# Interface variants of a nanobody designed against an eL8-family protein

The target was a ribosomal protein eL8/eL30/eS12/Gadd45 domain-containing protein from Bacillota.

Target sequence: MKLEELKNLNKVIGTKQTARALKEEKLQYVIIAKDADERVVKNTQEIANEKNVEVVYVESMQQLGSACGIQVKAATVGILK

Starting nanobody, numbered sequentially along the chain: EVQLLESGGGEVQPGGSLRLSCAASGFTVSSVIMSWYRQAPGKQREWVSTIFRKGPTDYAESVKGRFTISRDNAKNTLYLQMSSLRAEDTAVYYCAKSYGTYLDFNDSEFSWGQGTLVTVKP

Predicted complex (target, then binder):
């Protein structure tokens, strides 16, 4: 999947928004940046595992933020059903 | 060793259908993220569809509703069912294996097949 294609997908951006959407079972999968602070993303990873939602990784928060078309880094993005 | 072999391409009329296959060896198709890409003559390779290990799928906007990605784990084979084909769908179609649990943002980090040609006649 190319970087540009994330811009065209329905998504939530941010670790809190993603965790909420996971609890509400609204997500197809979750994207987590590998360079994110583990303490920041741990709860979201745990909820994804409990809900049997796929977690995929990208190398950096900068790449993930850019892929979503935002001017800041992103640690976590959830792709909506 | 990882091998990917695409098949099922051919010539069709507009509005027609084709099913592409990608026979995989050296890994299990359900254990990695698998994708279809295509390249029209003189154009850059473009993403078509992805299937994730747990089953979620995504599609490029240009093919959404017309193409379906799927897999048969018993045959270790990835499929692309194409319908309502248009002239702009003419391309060489490639299946691609990602590494592990990573979304790969550049082509050099995929394992690629040789491609299969789809021609939609005018």
């Amino acid at each position: 999947m190319k970087l540009e294609e994330l811009k065209n997908l329905n998504k939530v951006i941010g670790t809190k928004q993603t965790a909420r959407a996971l609890k509400e079972e609204k997500l197809q999968y979750v994207i987590i940046a590998k360079d994110a602070d583990e303490r920041v993303v741990k709860n979201t990873q745990e909820i994804a595992n409990e809900k049997n939602v796929e977690v995929v990784y990208v190398e950096s928060m900068q790449q993930l933020g850019s892929a979503c078309g935002i001017q800041v880094k992103a640690a976590t993005v959830g792709i909506l059903k | 060793e990882v091998q990917l072999l695409e098949s099922g391409g051919g010539e069709v009329q507009p509005g027609g259908s084709l099913r592409l296959s990608c026979a995989a060896s050296g890994f299990t198709v359900s254990s990695v993220i698998m994708s279809w890409y295509r390249q029209a003559p003189g154009k850059q390779r473009e993403w078509v569809s992805t299937i994730f290990r747990k089953g979620p799928t995504d599609y490029a906007e240009s093919v959404k509703g017309r193409f379906t990605i799927s897999r048969d784990n018993a045959k270790n084979t990835l499929y692309l069912q194409m319908s309502s084909l248009r002239a702009e769908d003419t391309a060489v179609y490639y299946c691609a294996k990602s590494y592990g649990t990573y979304l790969d943002f550049n082509d050099s980090e995929f394992s690629w097949g040789q491609g299969t040609l789809v021609t939609v006649k005018p």

Every structure and outcome described here came from computation, and no binding was measured.

## 1. Variant p.Pro56Lys

Binder Pro56, in CDR2, rested against target Gln28. Its replacement by lysine was predicted to be severely damaging, and the starting design remained the incumbent. The variant could not be placed reliably on the target, possibly because the rigid proline had maintained the shape of CDR2.

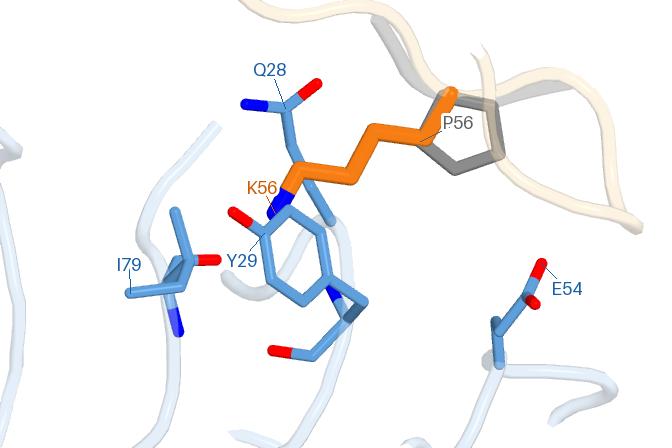
The p.Pro56Lys variant laid onto the incumbent's pose, with the old side chain gray, the new one orange, and target Gln28, Tyr29, Glu54 and Ile79 blue. These views use one predicted model apiece and draw its polar contacts as dashes; only those that persist from model to model count as bonds in the text.

## 2. Variant p.Tyr102Ala

In CDR3, binder Tyr102 lay against target Lys34, Tyr57, Val58 and Glu59. The alanine variant ranked lower and was dropped. Its methyl group only grazed target Val56 and Tyr57, which suggested that it was too small to cover this surface.

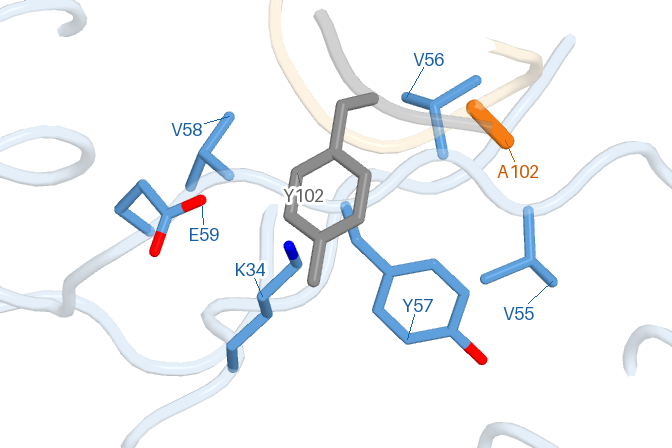
The p.Tyr102Ala edit beside target Lys34 and Val55 through Glu59.

## 3. Variant p.Tyr102Met

Methionine replaced the same binder tyrosine, which spanned target Lys34 and Tyr57 through Glu59. The edit was predicted to be tolerated but brought no gain, so tyrosine stayed. Met102 reached all the same residues, implying that a flexible nonpolar chain could stand in for the ring.

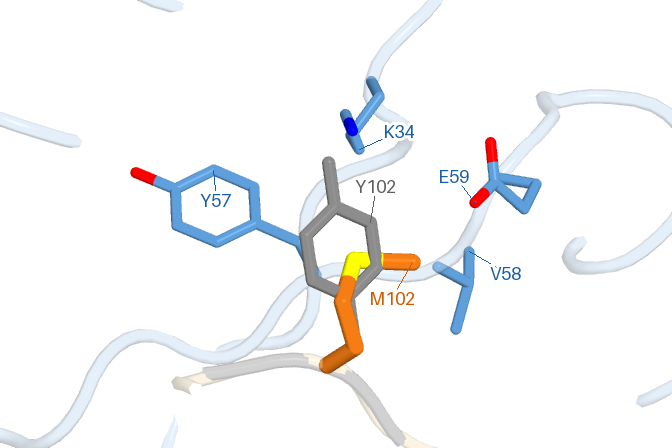
The p.Tyr102Met edit with target Lys34, Tyr57, Val58 and Glu59.

## 4. Variant p.Lys54Glu

Binder Lys54, in CDR2, ran along target Asn52, Val53 and Glu54, hydrogen-bonding to Asn52 and, through its backbone, to Glu54. The calculation strongly disfavored the charge reversal, which was discarded. No dependable binding arrangement emerged. Repulsion between the new carboxylate and target Glu54 was a plausible cause.

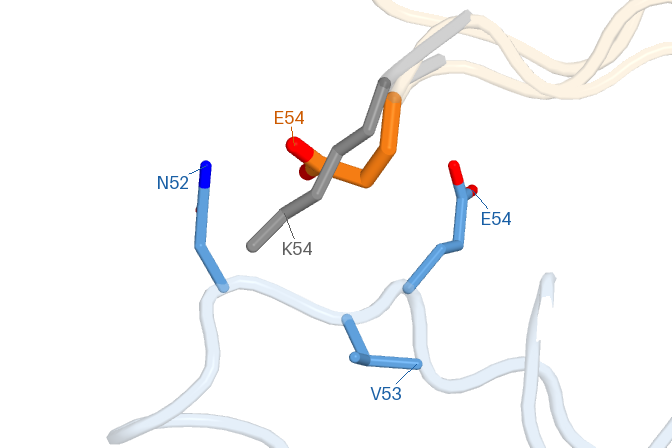
The p.Lys54Glu variant superimposed on the incumbent's pose, near target Asn52, Val53 and Glu54.

## 5. Variant p.Pro56Met

Binder Pro56, which touched target Gln28, was changed to methionine. The variant ranked far below the incumbent and was rejected. As with lysine, its position on the target was uncertain, pointing to loss of the proline ring or added length, rather than charge, as the likely problem.

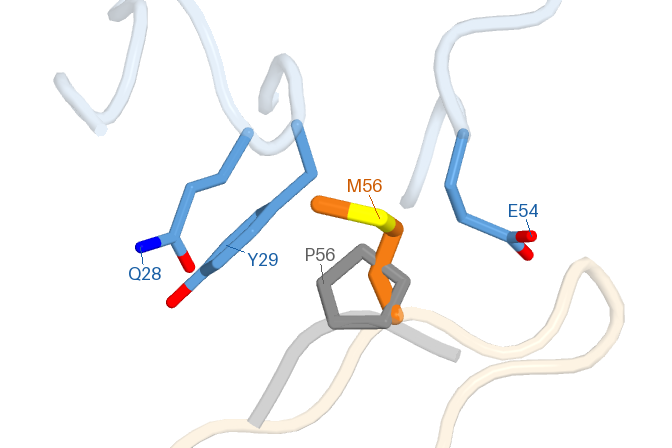
The p.Pro56Met edit near target Gln28, Tyr29 and Glu54.

## 6. Variant p.Tyr102Leu

Leucine replaced binder Tyr102 over target Lys34 and Tyr57 through Glu59. The predicted effect was neutral, and the incumbent stood. Leu102 touched only target Tyr57, and binder Phe105 lost contact with target Val58, so the wider footprint appeared dispensable.

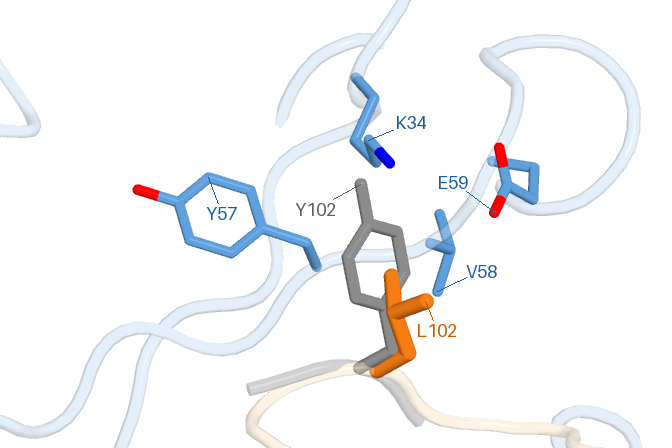
The p.Tyr102Leu edit with target Lys34, Tyr57, Val58 and Glu59.

## 7. Variant p.Asp58Asn

Binder Asp58, in CDR2, sat against target Leu9 and Tyr29 and hydrogen-bonded to Gln28 and Tyr29. Asparagine was predicted to be advantageous, and this variant became the incumbent.

Asn58 kept the packing and the Tyr29 bond but not the Gln28 bond, while binder Phe105 parted from target Val58. These contacts did not explain the gain, although a neutral amide may have been easier than a carboxylate to bury beside leucine and tyrosine.

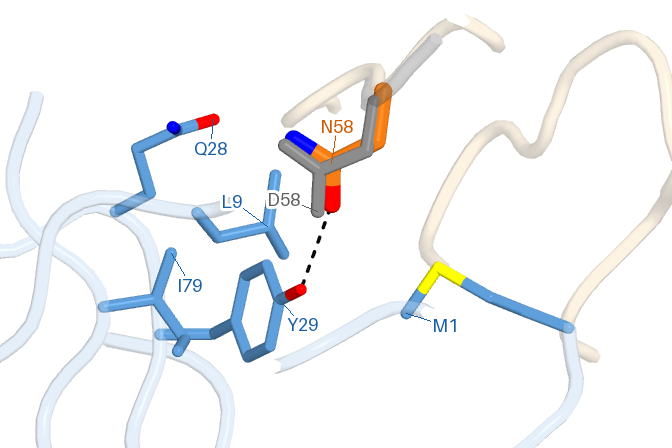
The p.Asp58Asn edit among target Met1, Leu9, Gln28, Tyr29 and Ile79.

## 8. Variant p.Tyr102Glu

In the new incumbent, binder Tyr102 contacted target Lys34, Tyr57 and Glu59. Glutamate ranked about level with it and was not adopted. Glu102 formed a salt bridge with target Lys34 but also approached the negative Glu59, so attraction and repulsion may have cancelled.

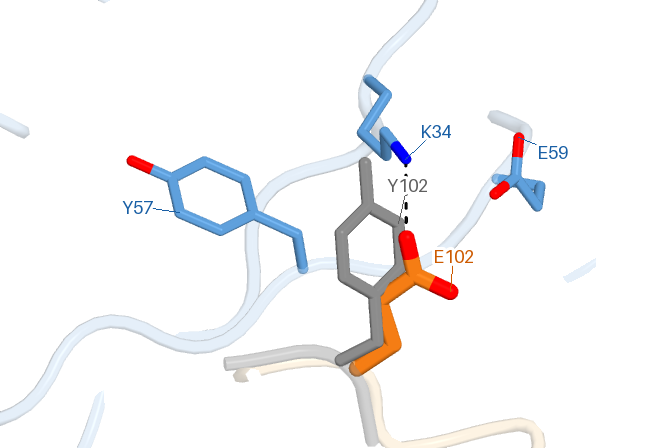
The p.Tyr102Glu edit beside target Lys34, Tyr57 and Glu59.

## 9. Variant p.Phe52Tyr

The CDR2 ring of binder Phe52 nestled against target Tyr29, Glu54 and Val56. Tyrosine was inferior by the score, and phenylalanine was retained. Tyr52 preserved that packing and added a hydrogen bond to target Tyr29, while binder Phe105 regained target Val58. The new bond perhaps failed to repay the cost of removing water from the hydroxyl.

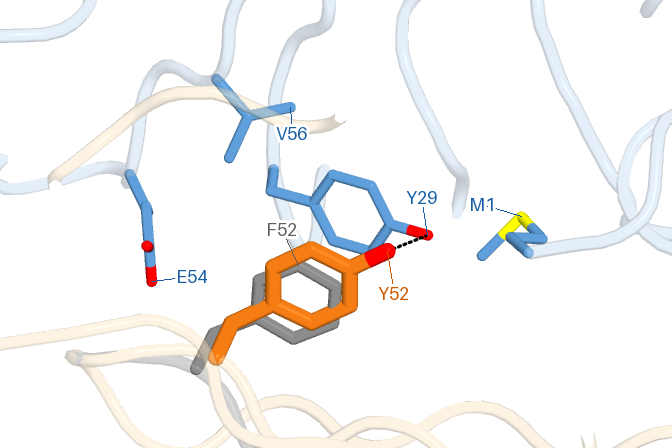
The p.Phe52Tyr edit among target Met1, Tyr29, Glu54 and Val56.

## 10. Variant p.Lys54Gln

Glutamine replaced binder Lys54, which lined the target loop from Asn52 to Glu54. The predicted effect was negative, leaving the incumbent in place. Gln54 held its packing and backbone bond with target Glu54 but lost Asn52 and Val53; binder Leu103 gained target Val58. The shorter side chain probably covered too little of the loop.

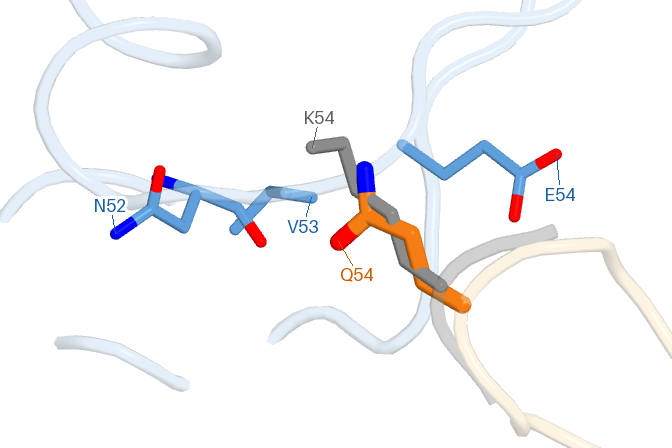
The p.Lys54Gln edit alongside target Asn52, Val53 and Glu54.

## 11. Variant p.Arg53Tyr

Binder Arg53, in CDR2, engaged target Glu54 through packing, a salt bridge and a backbone hydrogen bond, and also bonded to the backbone of Val55. Tyrosine was predicted to be highly damaging and was rejected. Only the backbone bond to Glu54 survived, and binder Lys54 stopped packing against target Asn52. A stiff, neutral ring presumably could not reproduce arginine's flexible polar reach.

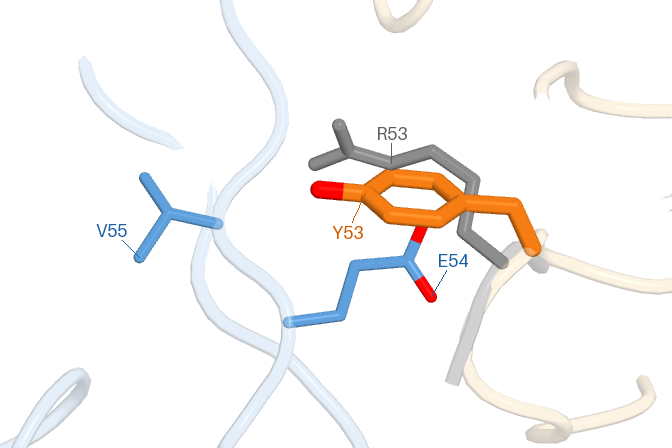
The p.Arg53Tyr edit with target Glu54 and Val55.

## 12. Variant p.Tyr102Leu

Leucine was tried again, now alongside binder Asn58, where Tyr102 met target Lys34, Tyr57 and Glu59. The calculation had no real preference, so the incumbent remained. Leu102 leaned on target Tyr57 and Val58, again suggesting that moderate bulk sufficed.

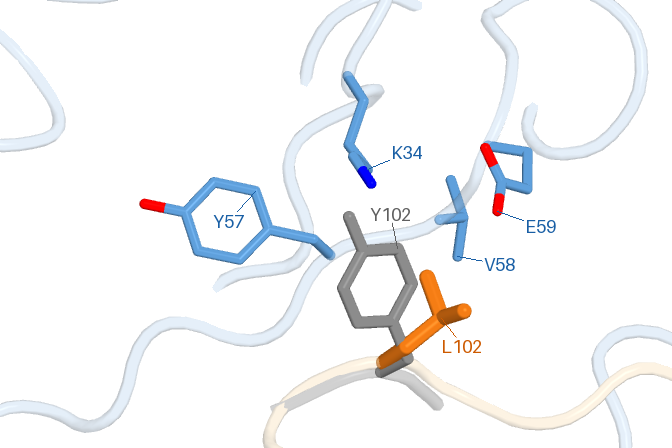
The p.Tyr102Leu edit near target Lys34, Tyr57, Val58 and Glu59.

## 13. Variant p.Asn58Asp + p.Thr101Leu

Binder Asn58 touched target Leu9 and Tyr29 and bonded to the latter, while Thr101 in CDR3 paired backbone to backbone with target Tyr57. The combined variant ranked lower and was set aside.

Both hydrogen bonds persisted, but Asp58 no longer packed against Tyr29. Binder Arg53 also lost its bond to target Val55, and binder Lys54 its contact with target Val53. The restored charge was a likely contributor, given variant 7, but leucine's effect was not isolated.

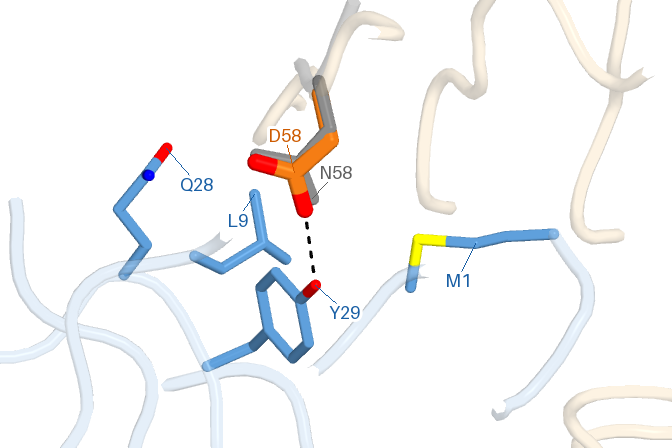
The p.Asn58Asp edit among target Met1, Leu9, Gln28 and Tyr29.

## 14. Variant p.Thr101Asn

Binder Thr101 engaged the target only through its backbone bond with Tyr57. Asparagine was favored by the calculation and was carried forward. Asn101 kept that bond and added one to the backbone of target Val55, which may have secured CDR3 along the strand. Binder Phe105 also gained contacts with target Glu4 and Ala67.

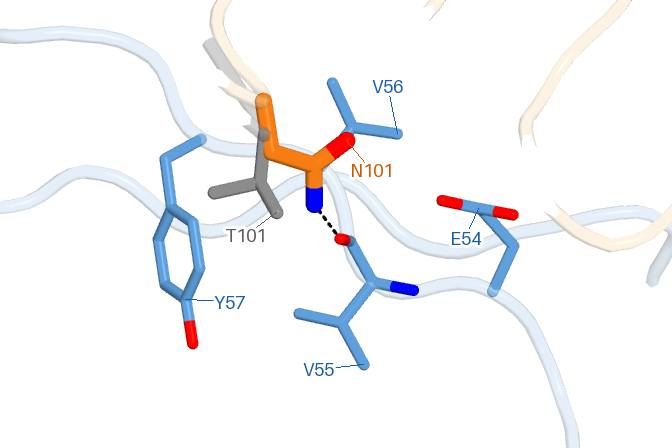
The p.Thr101Asn edit alongside target Glu54, Val55, Val56 and Tyr57.

## 15. Variant p.Thr50Ser + p.Arg53Gly

In CDR2, binder Thr50 touched target Met1 and bonded to its backbone, while binder Arg53 held target Glu54 and Val55. The pair was predicted to be damaging and was not kept.

Ser50 still touched Met1 without the hydrogen bond, and Gly53 retained only its backbone bond to Glu54. Binder Phe105 lost target Glu4 and Ala67, although binder Leu103 gained target Leu6. Lost polar contacts at either edited site could have been responsible.

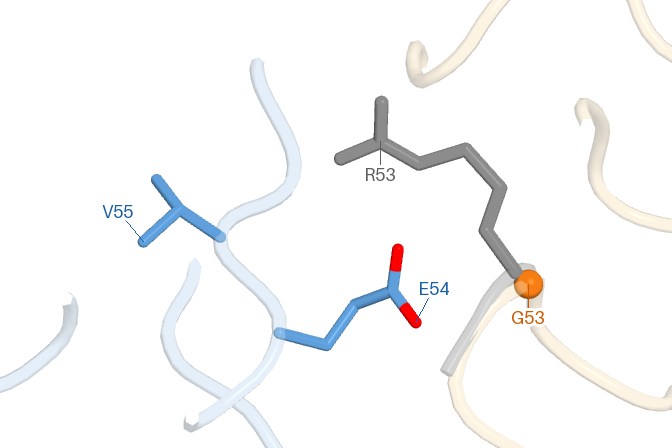
The p.Arg53Gly edit with target Glu54 and Val55.

## 16. Variant p.Lys54Trp + p.Phe105Thr

Binder Lys54 touched and hydrogen-bonded to target Asn52 and Glu54, and Phe105 in CDR3 contacted target Leu3, Glu4, Gln63 and Ala67. This variant was superior by the score and became the incumbent.

Trp54 covered target Asn52, Val53 and Glu54, keeping the backbone bond but not the bond to Asn52. Thr105 touched only target Gln63. Binder Pro56 gained target Tyr29, whereas binder Phe52 and Arg53 ceased packing against target Glu54. The broad indole may have suited the loop, but neither edit was tested alone.

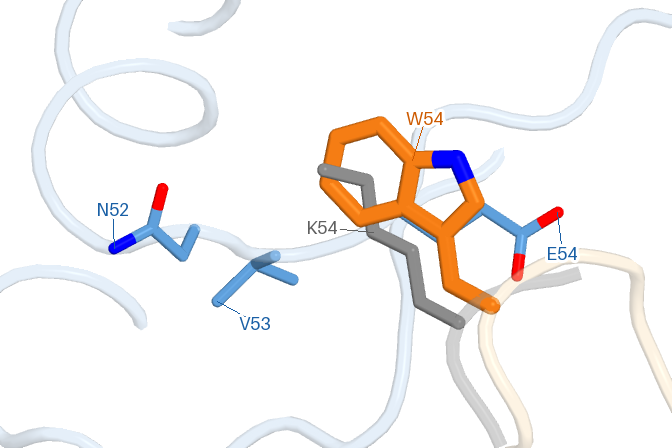
The p.Lys54Trp edit beside target Asn52, Val53 and Glu54.

## 17. Variant p.Trp54Asn + p.Thr105Met

Binder Trp54 lay across target Asn52 through Glu54, and binder Thr105 met target Gln63. The calculation disfavored their joint replacement, so both stayed.

Asn54 contacted only target Glu54, and binder Pro56 lost target Tyr29. Met105 reached target Leu3 and Gln63, binder Leu103 gained target Leu6, and binder Asp107 formed a salt bridge with target Lys2. Reduced loop coverage may have outweighed these additions, echoing the glutamine variant, though the edits could not be separated.

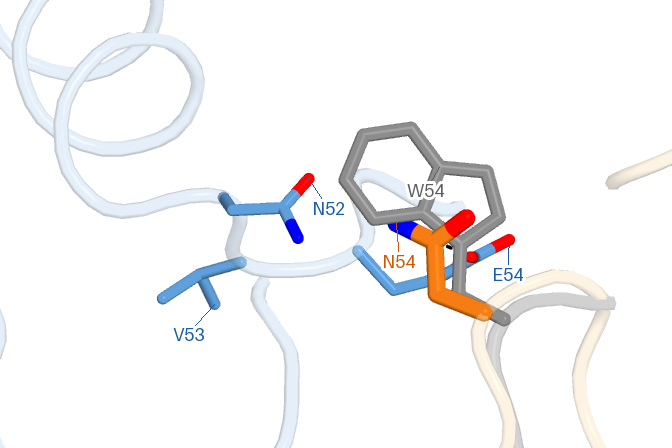
The p.Trp54Asn edit near target Asn52, Val53 and Glu54.

## 18. Variant p.Tyr102Thr

Binder Tyr102 again covered target Lys34 and Tyr57 through Glu59. Threonine was predicted to be tolerated without displacing the incumbent. Thr102 rested on target Tyr57 alone, consistent with a modest packing requirement here.

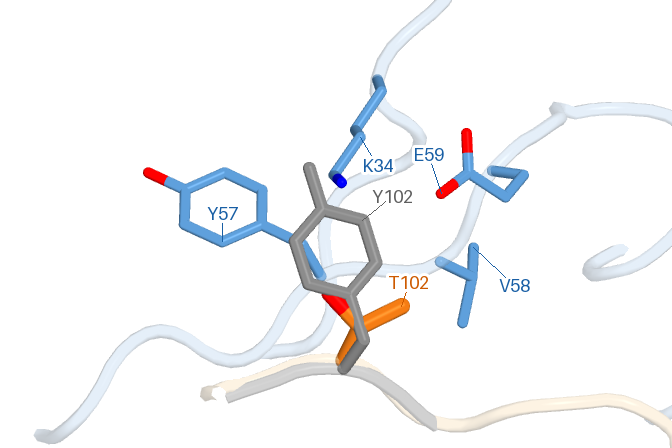
The p.Tyr102Thr edit with target Lys34, Tyr57, Val58 and Glu59.

## Final design and target preferences

The best design was variant 16, carrying p.Lys54Trp + p.Asp58Asn + p.Thr101Asn + p.Phe105Thr. It ranked far higher than the start, and its interface was predicted with confidence.

Final sequence: EVQLLESGGGEVQPGGSLRLSCAASGFTVSSVIMSWYRQAPGKQREWVSTIFRWGPTNYAESVKGRFTISRDNAKNTLYLQMSSLRAEDTAVYYCAKSYGNYLDTNDSEFSWGQGTLVTVKP

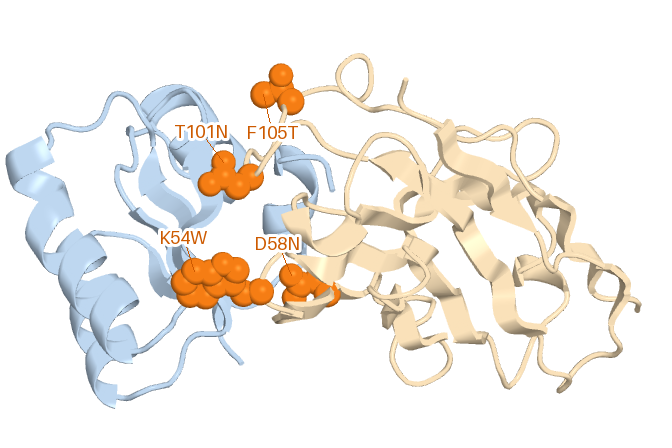
The final complex, with the target pale blue, the binder pale orange and side chains that differ from the start as orange spheres.

The predictions favored an interface carried by CDR2 and CDR3, with backbone bonds from binder positions 53 and 54 to target Glu54 and from 101 and 103 to target Tyr57. Binder Leu103 and Trp47, both unedited, supplied nonpolar packing around target Met1.

In CDR2, the calculation preferred phenylalanine at 52, arginine at 53, proline at 56 and neutral asparagine at 58. At 54 it favored a side chain large enough to reach target Asn52, with tryptophan ranking highest when paired with Thr105. In CDR3, it preferred asparagine at 101, while 102 accepted every tested residue larger than alanine. The side-chain bonds of Arg53 and Asn101 were absent from the final model, so those explanations remained tentative.

The changes to avoid, by these predictions, were replacing Pro56 or Arg53, placing an acid at 54 or 58, shortening 54, adding a hydroxyl at 52 and trimming 102 to a methyl group.